Interviewer: What chemical problem does this site pose?

Designer: The target, a protein from uncultured bacterium plasmid pRGI00069, presents a mostly helical surface where hydrophobic and charged side chains intermingle. A binder has to cover the former without stranding the latter away from water. All structures and binding outcomes here are computed, not measured.

Interviewer: The target sequence is: MKQEQKYLEIRKNTVVKANDLIQKSRFSLSLQQQKVVLYLISQITPIDEDFKLYEFSIVEFCKVCGIDYDSGKNYADLKAAIKEIADKSVWIRLANGKQTLVRWIEKPYIDDNSGIVQIKLDADMKPYLLQLKENFTQYELLWTLNFKSKYTIRLYELVKSIHYHELDTYSREFELEELRRMLGAETYKTYQTFKVRVLEPAIEEINQYSDKNVSYEPIKNGRSVSKIRLTITTKDTLDRIKLQSEIEREFGLDQMTLWEEMESKGIV

The starting minibinder is: GEEERKLRKVFSELLELVRYYVFLEFRGLITKERLSKYEKRYNELKEQFDKIDASGPIYEEAKKTFRKFKEVLKEKREELNQ

The binder has 82 residues, so higher numbers belong to the target. In the first trial, would I regret ordering F23N with K37Y?

Designer: Probably; predicted binding gets worse. F23, in binder helix 1, rests against target Q255 and L258, while K37, in helix 2, grazes I267 and V268. The variant cannot be placed reliably on the target. Losing the ring's packing is a plausible cause, but the two mutations cannot be separated. The start remains the parent sequence.

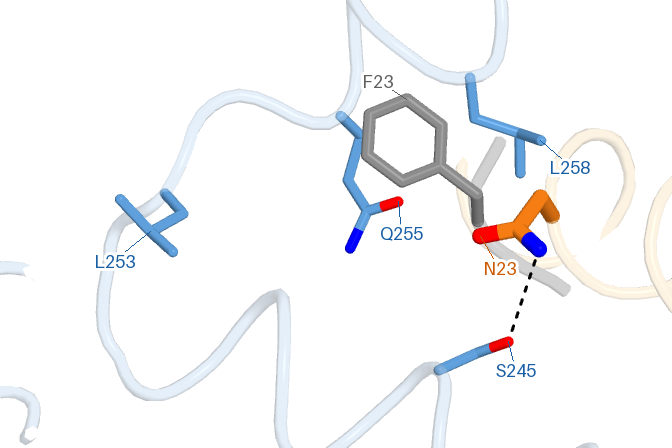
F23N near Q255 and L258, with the old side chain gray, the new one orange and target residues blue. In every panel, a dashed line is a polar contact in that particular model; the text follows the consensus of the predictions, so the two can differ.

Interviewer: Is L24P with R34I an improvement or a regression?

Designer: A large predicted regression, so neither is kept. Binder L24 lies against target M262, and R34 against W259; the variant's docking is uncertain. Proline lacks a backbone NH and may disrupt helix 1, though R34I could contribute too.

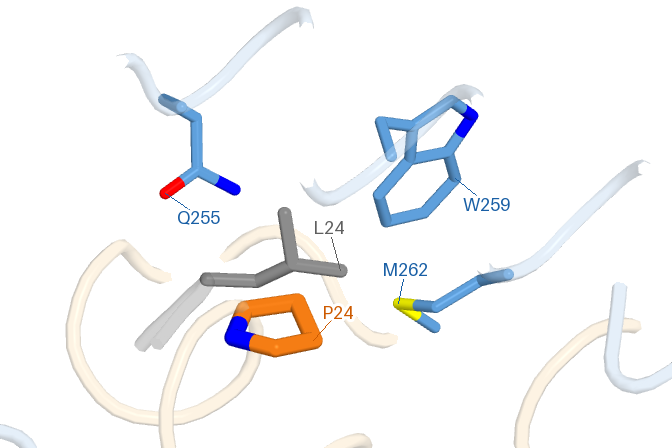
L24P beside target W259 and M262.

Interviewer: If the parent sequence acquires F26D, which way does binding move?

Designer: Upward, the prediction says. In helix 1, F26 lies across target S245, E246 and R249. Aspartate touches just R249 and forms a salt bridge with it, which may suit this polar patch better than a bulky ring. Binder V22 also gains contact with I241, while F11 leaves T237. F26D carries forward.

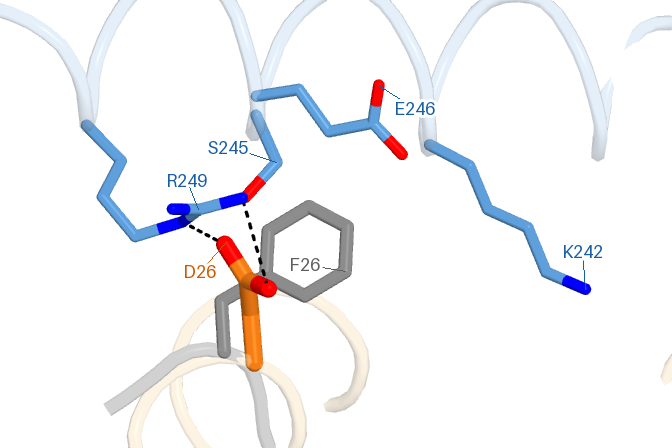
F26D with target S245, E246 and R249.

Interviewer: Does binding survive Y38F intact?

Designer: Yes, it is predicted to be about the same. Removing the hydroxyl shifts this helix 2 ring from target M262 and V268 to I267, apparently an even trade of hydrophobic contacts. The parent sequence keeps Y38.

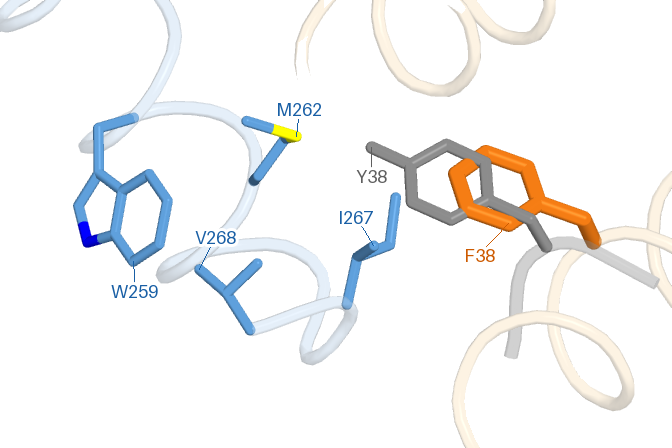
Y38F among target M262, I267 and V268.

Interviewer: Is the E61H variant predicted to be the better binder?

Designer: No, predicted worse. E61, in helix 3, touches target L167 and hydrogen bonds to both the backbone and side chain of T237. Histidine keeps L167 and the side-chain bond and adds a bond to R240, but loses the backbone bond. That bond seems worth having even with negatively charged D236 nearby. E61 stays.

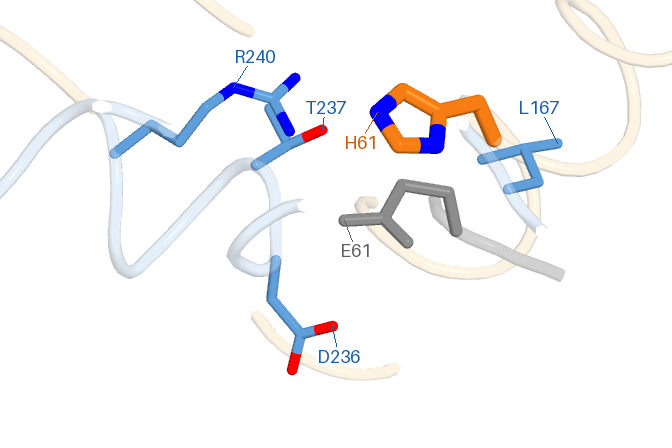
E61H with target L167, D236, T237 and R240.

Interviewer: How do you rate E16R?

Designer: Very harmful to predicted binding, so it is dropped. E16, in helix 1, leans on target I267, which arginine only brushes. That small loss hardly explains the result. Reversing the charge may be the trouble, since E16 pairs with target K265 in the starting model.

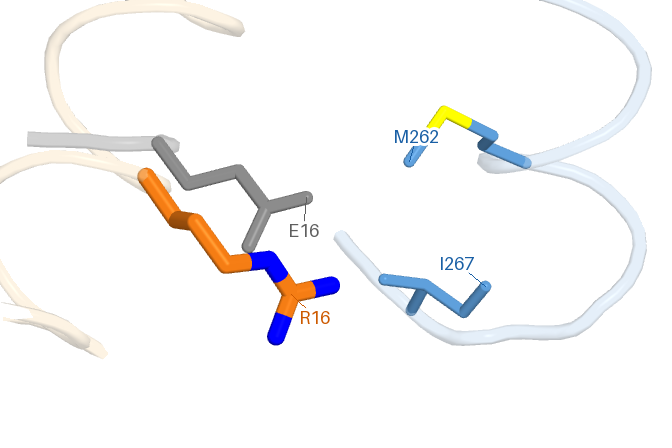
E16R near target M262 and I267.

Interviewer: Would I regret ordering V22F with D26L?

Designer: No, predicted binding improves, and both carry forward. In helix 1, V22 touches target I241 and K242, whereas the larger phenylalanine spans L238 and K242. L26 gives up the R249 salt bridge and settles against S245 and E246. Helix 3 also engages, with K64 meeting target D236, K68 pairing with D239 and F69 reaching L238. Broader packing may outweigh the lost bridge, but this trial isolates neither mutation.

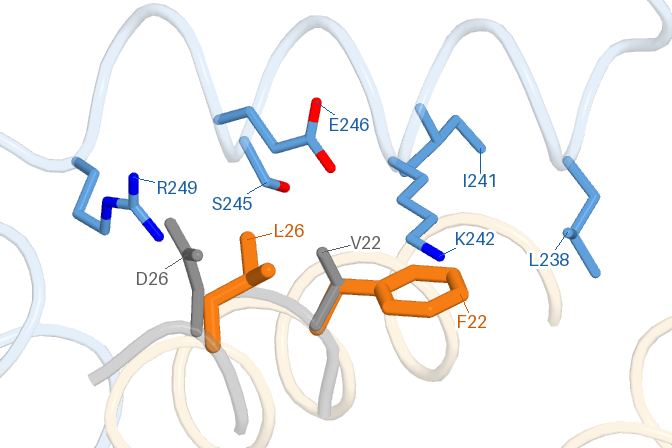
V22F and D26L with target L238, K242, S245, E246 and R249.

Interviewer: Is V18D an improvement or a regression over that parent sequence?

Designer: A regression, as modelled. V18, in helix 1, sits against target I241; aspartate touches both I241 and L238. Pressing a carboxylate against hydrocarbon probably costs it water without supplying a partner. V18 stays.

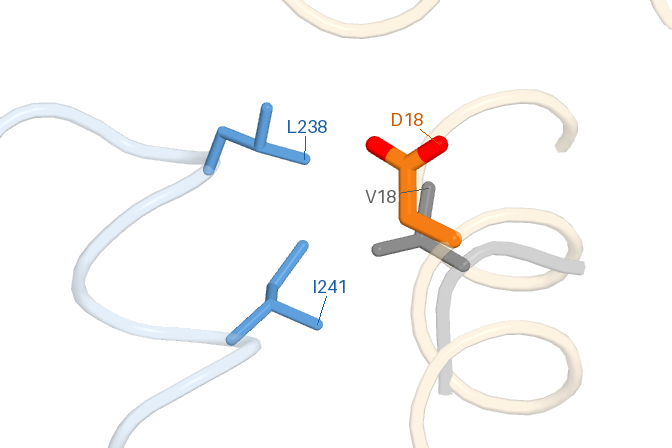
V18D beside target L238 and I241.

Interviewer: Suppose the parent sequence acquires K37E and Y38F. Where does binding go?

Designer: Probably nowhere; the prediction stays flat. K37 touches target V268, and Y38 touches M262 and V268. Neither replacement holds a lasting contact. A new hydrogen bond from the L26 backbone to target R249 might compensate, but the contacts leave the result unclear. The pair is not kept.

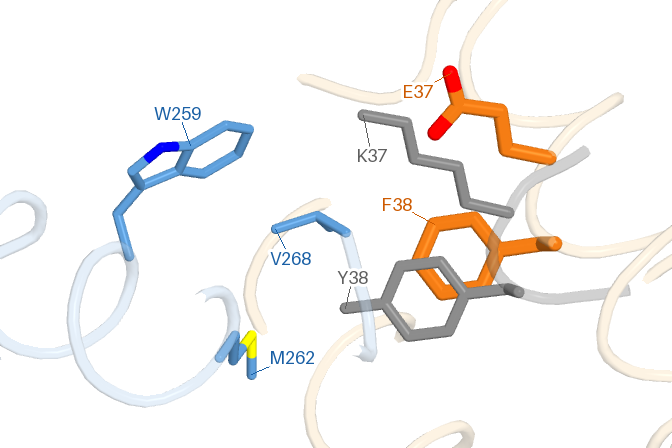
K37E and Y38F near target M262 and V268.

Interviewer: Does binding survive K37I with Y38F?

Designer: Yes, and it is predicted to improve. Both helix 2 side chains leave their former partners for target I267. Binder E16 now forms a salt bridge with K265, Y20 touches that lysine, and F23 reaches M262. Only position 37 differs from the previous trial, suggesting that, alongside F38, isoleucine suits this hydrophobic tail of the target better than glutamate. Both mutations join the parent sequence.

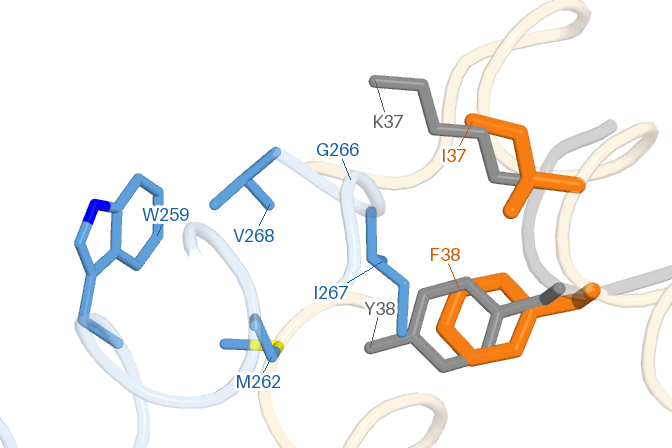
K37I and Y38F with target M262, I267 and V268.

Interviewer: Does E61S make the better binder?

Designer: No, it is predicted to be far worse. Serine retains a hydrogen bond to target T237 but loses glutamate's packing and backbone bond there, presumably because it is too short. Binder E16 and Y20 also let go of K265. Histidine loses the same backbone bond, strengthening the case that it matters. E61 remains.

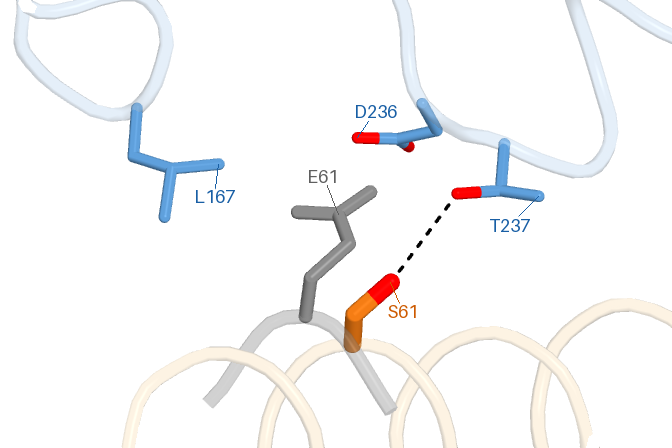
E61S beside target D236 and T237.

Interviewer: Rate F22A for binding.

Designer: Very harmful, by the prediction. Where the ring covers target L238 and K242, alanine's methyl only skims I241 and S245, and binder K68 loses its salt bridge with D239. This position appears to need bulk, so F22 stays.

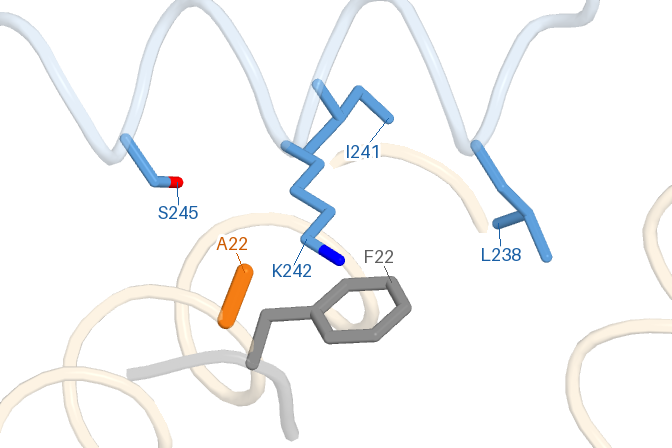
F22A among target L238, I241, K242 and S245.

Interviewer: Is L15T something I'd regret ordering?

Designer: No, it improves computed binding and is kept. L15, in helix 1, touches target T237 and I241. Threonine holds only I241, while binder T65 gains contact with T237. The smaller side chain may make room for helix 3 to settle, though that is an inference.

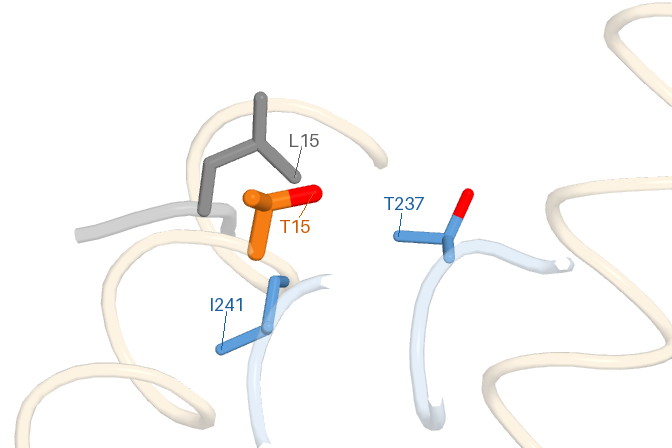
L15T with target T237 and I241.

Interviewer: And R34Y, improvement or regression?

Designer: Neither; it is predicted to perform on par. Both side chains reach from helix 2 to target V268, so the ring seems to stand in for arginine's hydrocarbon stem. The L26 backbone bond to R249 and binder I58's contact with L167 disappear at no evident cost. R34 stays.

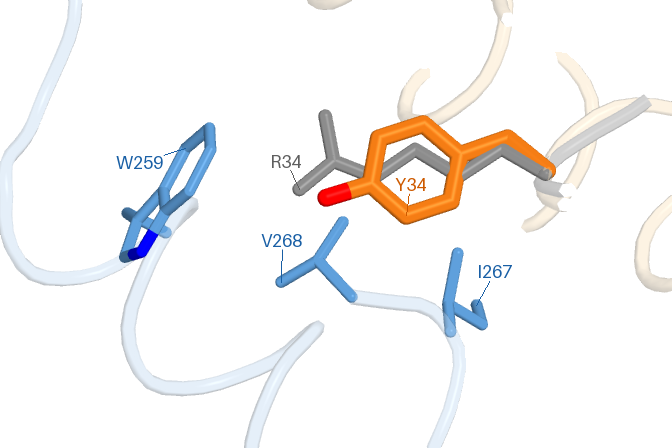
R34Y near target W259, I267 and V268.

Interviewer: Which design ranks highest overall?

Designer: The one carrying L15T, V22F, F26L, K37I and Y38F relative to the start. It is predicted to bind far better, with a confidently modelled interface.

Its sequence is: GEEERKLRKVFSELTELVRYYFFLELRGLITKERLSIFEKRYNELKEQFDKIDASGPIYEEAKKTFRKFKEVLKEKREELNQ

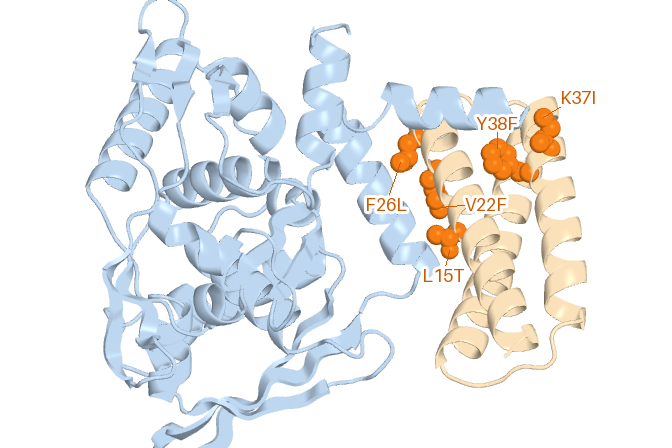
The final complex, with the target pale blue, the binder pale orange and side chains that differ from the start as orange spheres.

Interviewer: So what does this target want from a binder?

Designer: The predictions favor a helix 1 face that covers target L238, I241 and K242 with uncharged side chains: a large ring at 22, valine at 18 and the smaller threonine over leucine at 15. Further along, binder Y20, F23 and L24 cover the patch around L258 and M262. Position 26 is less settled, since aspartate beats phenylalanine and leucine is seen only together with F22.

On helix 3, they favor glutamate at 61, reaching both the backbone and side chain of target T237, while K68 pairs with D236 and D239. At the target's tail, they favor hydrophobic I37 and F38 together against I267, and an acidic residue at 16 near K265. Position 34 accepts arginine or tyrosine.

They argue against arginine at 16, aspartate at 18, alanine at 22, and histidine or serine at 61. Asparagine at 23 and proline at 24 also look unwise, although each appears only alongside another mutation.